The binder covers a largely helical surface of hydroxymethylbilane synthase from Peptoniphilaceae, where hydrophobic side chains lie among charged ones, bordered by loops and a strand. All structures and outcomes here are computed predictions rather than measurements.

Target sequence: MARIQAQSIQKIFEATGYETEIKVITTKGDRVRNLPIDQVGKNGVFVGELERALVAKEVDVAIHSLKDMSSKIPEGFTLAPPPKAPRVEDVYVSKRANILRDDLNGHMVATGSNRRKAQLLHFFPRAKTVPVRGNIQTRIQKMEESEADGTILAYAGLERAALTDKISLVLDPREFIPSPCQGILGIEVSEARHDLIEVLEAAADPVTRFRMIIERKFQITLSASCQSPIGIYTEFTKDGVRLHGCYAKNVDSPLRFARVDTTIETALKDVVILAKQVKYE

Starting binder sequence: MKEYEVKLPDGEKLILELYKDKDGNFRLRVYDENKKRPLYRYNHPPPKSLHKRHNELFFVFVVNFDGQEYLFILFIRDDDNGDLEVVEIYVTVL

Here is the predicted structure of the unmutated complex.
């Protein structure tokens, strides 16, 4: 999966004449880690192995799913504006044929995501979950080899892997709310690499960039633990924007939902209201 | 080429320029009030994926000015001569 995501960015750079090489970097035991690195004798702490590789200049650009990144970027680096994201929805992938929405109520669903677990149990109280880890192909295989009836995955992941024929049901993002920035590539690059940033700026998608800014503001405002179920869906309407949010302190806490009608120009301010509503109201 | 005075929330002023060049590229510039400091530059074909509000195109970017990031939201259209014009500019602290 990481290689497939990197290939889309590789194509962007190669179209402008760069020679590129993909280097797959494995993170052991934790997606977000504080590394004890002192760049200037004080606070050059990296949050993961990709950031360490950037600082060490082992790679020029670090790419991963933005939903999996911490909200913190190391000093001297930036998130480049993203290319167009694919569809935002979660999907159900099942061993069973002819799946309808209500069939999930009573299914055993393989997922390691507290957001998906909390929402599944909220909408389908008779459902059960079993943990699953791995890339998208591995998770499908493990689900198929187990007693699970299905698994919940991001549409974007299946599309990038050319596995959309495996989709049994697309979940409505107004109800089953995606992770913040789901489908958006996180592209980390040094602030000093103006040449690389200019290429990415040219390839950037304004709608995806808007989503990234709004949904990351939601995450920052919540300031929740990495284990908290958090969802946000940015819906473009005829006359504006509708923000759908959900939050729970932990997977066992009541899941709270809220919705705010806003406009493109006021969405950044109003997403803060949404965050307060799901967390405190 | 058209210039727009942009007032930041703190009262400071920036200058925004927007036009379409002979190759169809959008040429967008943001400067400080005296046009001594370039703050933002976009010099590329129109984005492939655009959201429209009525007949106006939506454009979003970030400008750093004196340590503060500002979100710029533009609504733009073609004028009667086929040149770009900014219909509305919204700026907020990021």
């Amino acid at each position: 999966m990481a290689r497939i995501q990197a290939q889309s960015i590789q194509k962007i750079f190669e179209a402008t004449g760069y020679e590129t090489e993909i280097k797959v970097i494995t993170t052991k035991g934790d997606r977000v880690r504080n590394l004890p690195i002192d760049q200037v004798g004080k606070n050059g702490v990296f949050v993961g192995e990709l950031e360490r590789a950037l600082v060490a200049k082992e790679v020029d650009v670090a790419i991963h799913s933005l939903k999996d990144m911490s909200s913190k970027i190391p000093e001297g680096f930036t998130l480049a504006p993203p290319p167009k994201a694919p569809r935002v929805e979660d999907v159900y992938v099942s061993k069973r044929a002819n799946i309808l929405r209500d069939d999930l109520n009573g299914h055993m669903v393989a997922t390691g995501s507290n957001r998906r677990k909390a929402q599944l149990l909220h909408f389908f109280p008779r459902a059960k979950t079993v943990p699953v880890r791995g890339n998208i192909q591995t998770r499908i295989q493990k689900m198929e080899e187990s007693e699970a009836d299905g698994t919940i995955l991001a549409y974007a992941g299946l599309e990038r892997a050319a596995l959309t024929d495996k989709i049994s049901l697309v979940l409505d993002p107004r109800e089953f709310i995606p992770s913040p920035c789901q489908g958006i590539l996180g592209i980390e690059v040094s602030e000093a690499r103006h040449d690389l940033i200019e290429v990415l700026e040219a390839a950037a998608d304004p709608v995806t960039r808007f989503r990234m800014i709004i949904e990351r503001k939601f995450q920052i405002t919540l300031s929740a633990s990495c284990q908290s179920p958090i969802g946000i869906y940015t819906e473009f309407t005829k006359d504006g924007v509708r923000l759908h949010g959900c939050y729970a302190k932990n997977v066992d806490s009541p899941l709270r939902f809220a919705r705010v009608d806003t406009t493109i120009e006021t969405a950044l301010k109003d997403v803060v209201i949404l965050a307060k509503q799901v967390k405190y109201e | 080429m058209k210039e727009y005075e942009v007032k930041l929330p703190d009262g400071e002023k920036l200058i925004l320029e927007l036009y379409k060049d002979k190759d169809g590229n959008f040429r967008l510039r943001v400067y400080d009030e005296n046009k001594k400091r370039p703050l933002y530059r976009y010099n590329h074909p129109p984005p492939k994926s655009l959201h429209k509000r009525h007949n106006e195109l939506f454009f979003v970017f970030v400008v750093n000015f004196d340590g503060q990031e500002y979100l710029f939201i533009l609504f733009i259209r073609d004028d009667d001569n086929g040149d770009l014009e900014v219909v509305e500019i919204y700026v907020t602290v990021l």

Residues numbered up to 94 below belong to the binder, and those from 198 upward to the target.

Trial 1 applies His51→Tyr/Asn64→Lys/Leu71→Met to the starting design. Binder loop residue His51 packs on the target's Phe236. On the strands, Leu71 meets Ile213 and Leu268, while Asn64 has no steady contact. The variant is predicted to be a stronger binder and becomes the running best. Tyr51 and Met71 keep the same partners, Lys64 stays free, and Ile73 and Thr92 gain contacts with Phe210 and Leu268, respectively. Fuller hydrophobic packing may explain the gain, though no single substitution can be credited.

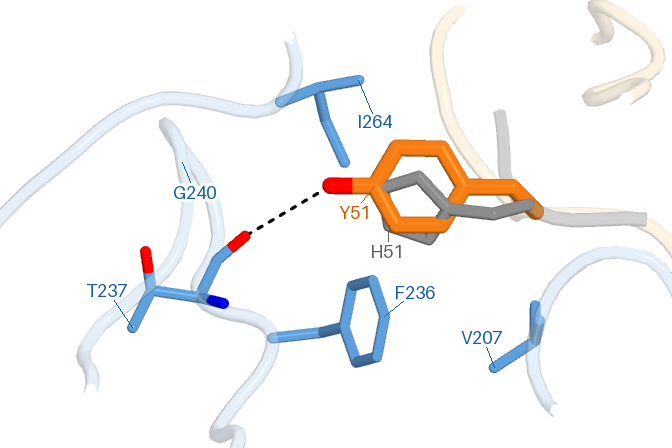
His51→Tyr near target Phe236 and Ile264, with the old side chain gray, the new one orange and target residues blue. The close-ups each come from a single predicted structure, whose polar contacts are dashed; the text counts only contacts that most of the models share.

Trial 2 tests His44→Asn/Ser49→Val. Strand residue His44 lies against Glu198 and Ala202, and loop residue Ser49 hydrogen-bonds to Asp205. Predicted affinity stands below that of the running best, and the pair is dropped. Asn44 retains only Ala202, Val49 touches Val207, and Ile73 loses Phe210. Valine cannot replace serine's hydrogen bond, which may be part of the cost.

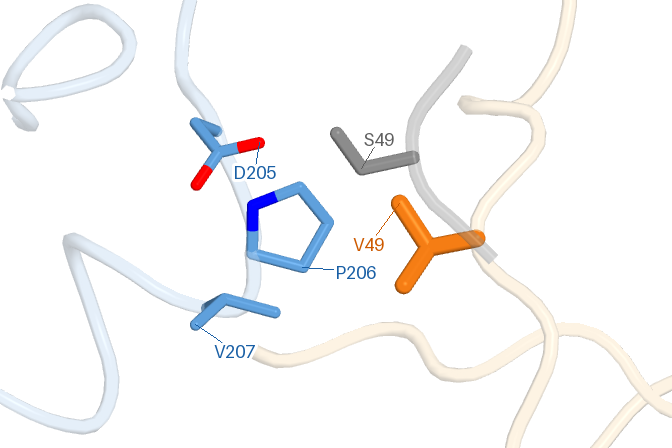
Ser49→Val near target Asp205, Pro206 and Val207, with the old binder superimposed on the new pose.

Trial 3 introduces His54→Gln/Phe75→Leu. His54, in a loop, has no steady partner, while strand residue Phe75 rests on Ile264. The model flags this variant as probably tighter, and it becomes the running best. Gln54 remains free, Leu75 keeps Ile264, and Tyr90 now reaches Ile264 too. The smaller leucine may let its neighbors settle around that residue.

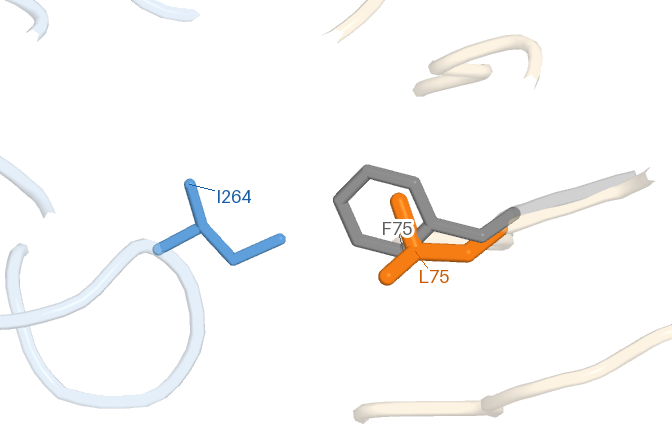
Phe75→Leu beside target Ile264.

Trial 4 combines Lys52→Pro/Phe58→Met. Loop residue Lys52 touches Lys238 and Asp239 and hydrogen-bonds to their backbone. Strand residue Phe58 covers Pro206, Val207, Phe210 and Ile264. The variant is predicted to bind about as well as the running best and is not adopted. Pro52 meets Phe236, Met58 exchanges Pro206 for Phe236, and Ser49 loses Pro206. Flexible methionine appears able to fill much of the ring's space, and new packing may offset the lost hydrogen bonds.

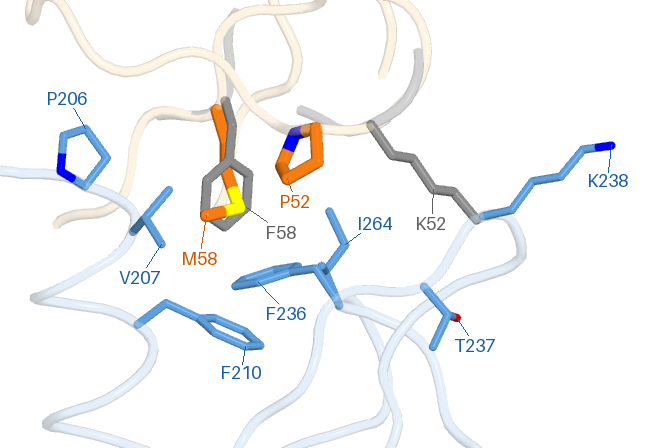
Lys52→Pro/Phe58→Met near target Val207, Phe210, Phe236 and Lys238.

Trial 5 makes three strand substitutions, Tyr40→Asn/His44→Met/Val60→Gln. Tyr40 packs against and hydrogen-bonds to Glu201, His44 meets Glu198 and Ala202, and Val60 contacts Arg209, including through a backbone hydrogen bond. Computed affinity falls far below that of the running best, which is retained. The variant cannot be placed reliably on the target, so its contacts are unknown. Disturbing three attachment points together may be too much.

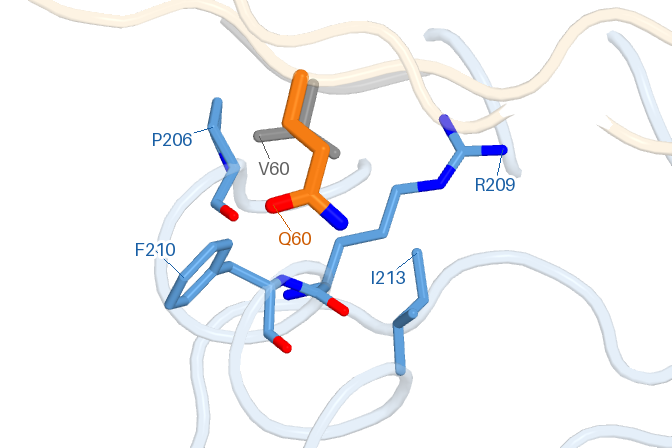
Val60→Gln near target Pro206 and Arg209, with the variant superimposed on the earlier design's pose.

Trial 6 tests Phe61→Met/Thr92→Ser, both on strands. Phe61 only grazes Glu201 and Arg209, and Thr92 sits against Leu268. The prediction points to tighter binding, and this becomes the running best. Met61 brushes Arg209 and Ser92 still meets Leu268. These nearly unchanged contacts do not explain the gain.

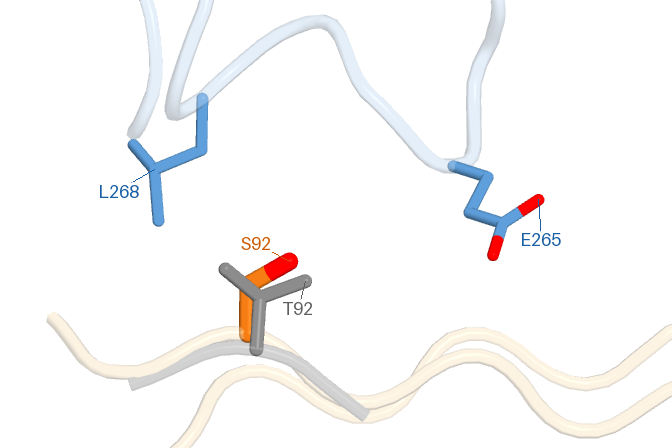
Thr92→Ser near target Glu265 and Leu268.

Trial 7 introduces Ser49→Asn/Leu75→Tyr. Ser49 hydrogen-bonds to Asp205 and touches Pro206, while Leu75 packs on Ile264. The variant is predicted to be a much weaker binder and is discarded. Asn49 keeps Pro206 but not the hydrogen bond, and Tyr75 only skims Ile264 and Glu265. Phe58 loses Phe236, and Tyr90 loses Ile264. Polarity alone seems insufficient at position 49, and tyrosine's bulk and hydroxyl may disturb the packing around Ile264.

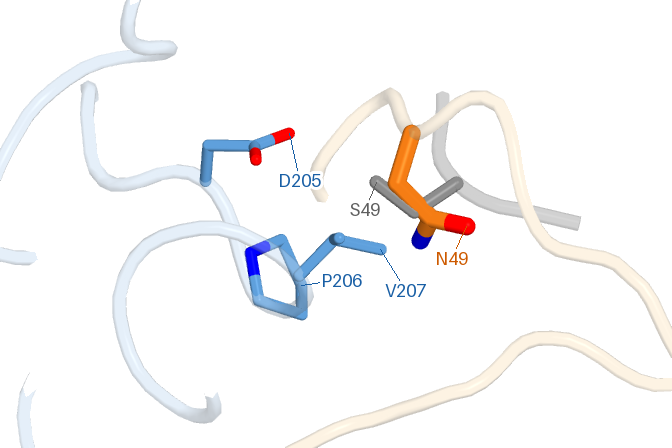
Ser49→Asn near target Asp205, Pro206 and Val207.

Trial 8 applies Ile73→Ser/Val93→Met on two strands. Ile73 spans Phe210 and Ile264, whereas Val93 hardly reaches Leu268. Modelled affinity is below that of the running best, and neither substitution is kept. Both new residues make only marginal contact. Met71 gains Phe210 and Leu94 gains Leu268, but Leu75 loses Ile264 and the Ser49 hydrogen bond disappears. Serine is probably too small and polar to cover this hydrophobic patch.

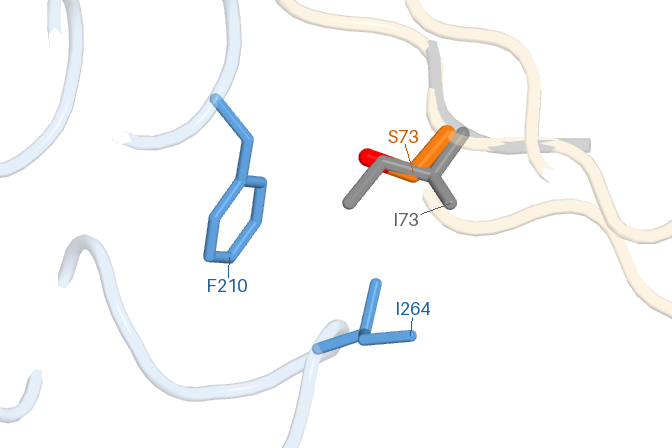
Ile73→Ser near target Phe210 and Ile264.

Trial 9 tests Asn43→Ser/Pro45→Ile/Ile76→Val, at a loop position (45) and two strand positions, none with a steady target contact. The model flags much looser binding, so the running best stays. Ser43 gains a hydrogen bond to Glu201 and Leu94 meets Leu268, but the His44–Glu198, Pro47–Pro206 and Ser49–Asp205 contacts are lost. Ile45 and Val76 remain free. Removing the rigid proline may reshape the loop that presents Pro47 and Ser49.

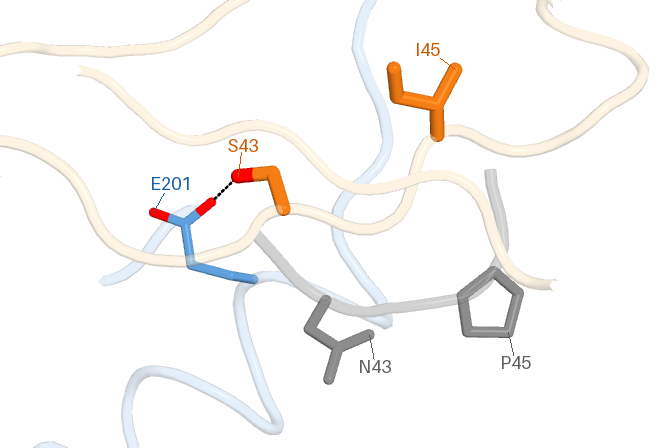
Asn43→Ser/Pro45→Ile near target Glu201, with the old binder superimposed on the new pose.

Trial 10 combines Asn34→Lys/Arg53→Phe/Phe58→Leu. The two loop residues have no steady partners in the running best, while Phe58 contacts Pro206, Val207, Phe210, Phe236 and Ile264. The variant is predicted to be a weaker binder and is set aside. Lys34 stays free, Phe53 grazes Thr237, and Leu58 retains only Val207. Leucine apparently lacks the reach of phenylalanine or methionine, and a new Arg41–Glu198 salt bridge does not compensate.

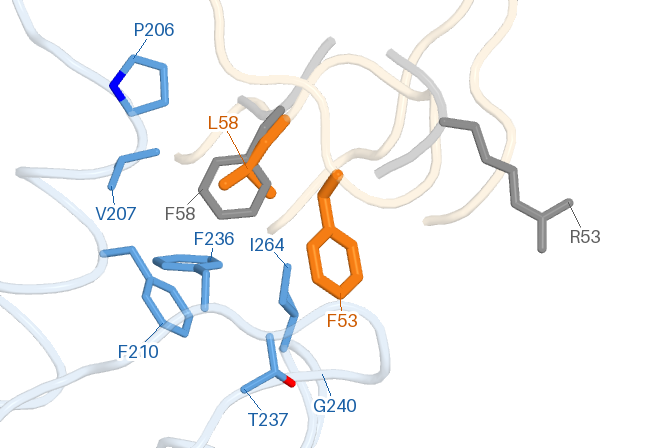
Arg53→Phe/Phe58→Leu near target Val207, Phe210, Phe236 and Thr237.

Trial 11 introduces Lys52→Arg/Leu94→Lys. Lys52 by now only brushes Lys238 and Asp239, and the terminal Leu94 lightly touches Ile213, Lys217 and Leu268. Expected affinity lies below that of the running best, which is unchanged. Arg52 has no steady partner and Lys94 packs on Ile213. Arg41–Glu198, Met71–Phe210 and a hydrogen bond from Ser92 to the Glu265 backbone appear, but Ser49–Asp205 and Phe58–Phe236 are lost. Those losses may outweigh the gains.

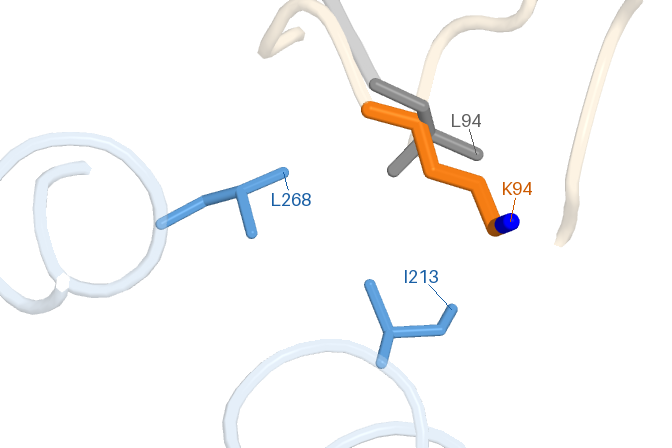
Leu94→Lys near target Ile213 and Leu268.

Trial 12 tests Val93→Ala/Leu94→Asp at the binder's C-terminus. Both original residues graze Leu268, and Leu94 also skims Ile213 and Lys217. Binding is predicted to be far looser, and the pair is dropped. Ala93 and Asp94 only brush Leu268, while Met71 gains Phe210. The contacts do not account for so large a loss, although a charge beside this hydrophobic patch may be costly.

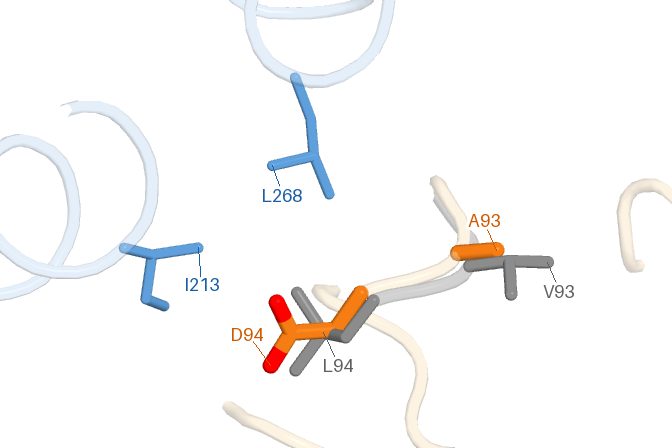
Val93→Ala/Leu94→Asp near target Ile213 and Leu268.

Trial 13 applies Phe58→Glu/Leu75→Ala. Phe58 spans the patch from Pro206 to Ile264, and Leu75 also rests on Ile264. The variant is a much weaker binder in the model and is not kept. Glu58 retains only Ile264 and lies near the like-charged Glu265, while Ala75 has no steady contact. The binder shifts, gaining Arg41 and His44 links to Glu198 and a Lys48–Pro206 contact, but losing the Pro47 and Ser49 contacts. Lost hydrophobic cover and charge repulsion probably both contribute.

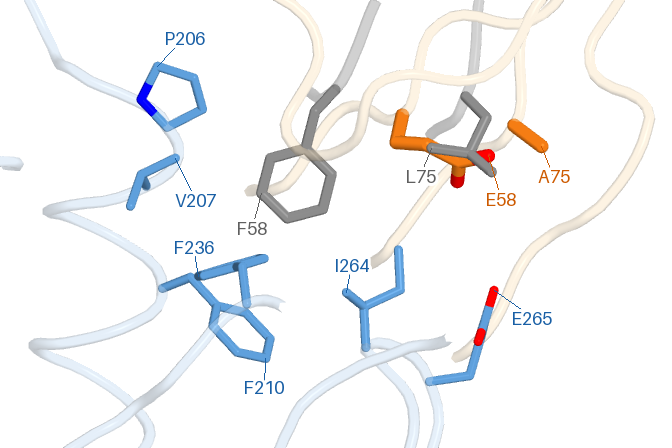
Phe58→Glu/Leu75→Ala near target Phe210, Ile264 and Glu265.

Trial 14 combines Pro46→Ile/Phe58→Leu/Val86→Lys. Loop residue Pro46 and strand residue Val86 have no steady contacts, while Phe58 covers its hydrophobic patch. Predicted affinity stands far below that of the running best, which is retained. Ile46 and Lys86 stay free, and Leu58 only skims Pro206, Val207 and Ile264. His44 loses Glu198, and Leu75 and Tyr90 lose Ile264. Leucine again seems a poor fit, and removing a loop proline may add to the loss.

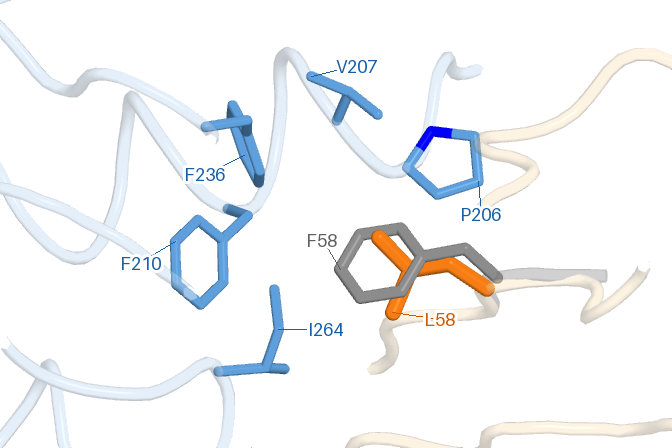
Phe58→Leu near target Pro206, Val207, Phe210, Phe236 and Ile264.

The best design overall comes from trial 6 and carries His51→Tyr/His54→Gln/Phe61→Met/Asn64→Lys/Leu71→Met/Phe75→Leu/Thr92→Ser. It is predicted to bind far more strongly than the starting design, with a confidently modelled interface.

Final binder sequence: MKEYEVKLPDGEKLILELYKDKDGNFRLRVYDENKKRPLYRYNHPPPKSLYKRQNELFFVMVVKFDGQEYMFILLIRDDDNGDLEVVEIYVSVL

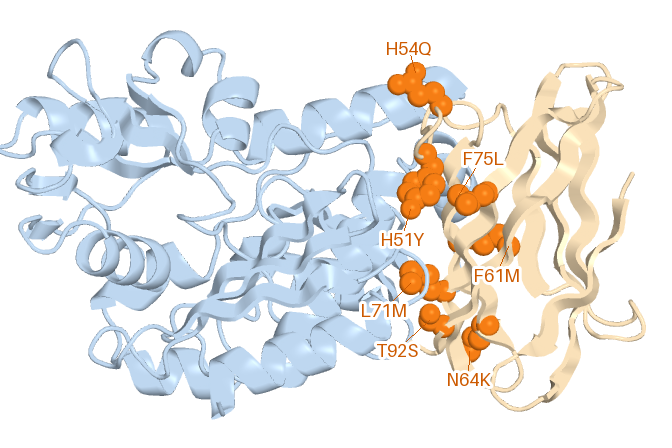
The final complex, with the target pale blue, the binder pale orange and side chains that differ from the start as orange spheres.

The predictions favor continuous hydrophobic cover over the target's Pro206, Val207, Phe210, Phe236 and Ile264. On the binder, that means phenylalanine at 58 (methionine appears tolerated), isoleucine at 73 and leucine at 75, flanked by Tyr51 and Tyr90. Met71 extends the cover to Ile213 and Leu268, and Ser92 also meets Leu268. Along the polar edge, the favored arrangement keeps Tyr40 and Tyr42 on Glu201, His44 on Glu198 and Ala202, Val60 on Arg209, and Pro47 on Pro206. It also keeps the small Ser49 hydrogen-bonded to Asp205, since every variant seen to lose that bond is predicted to be weaker.

Because every trial changes several residues, these preferences remain inferences. The predictions disfavor leucine or glutamate at 58, serine at 73, tyrosine or alanine at 75, a charge at 94, and replacement of the prolines at 45 and 46. Extra peripheral salt bridges or hydrogen bonds do not appear to repay losses in the central packing or the Ser49 loop.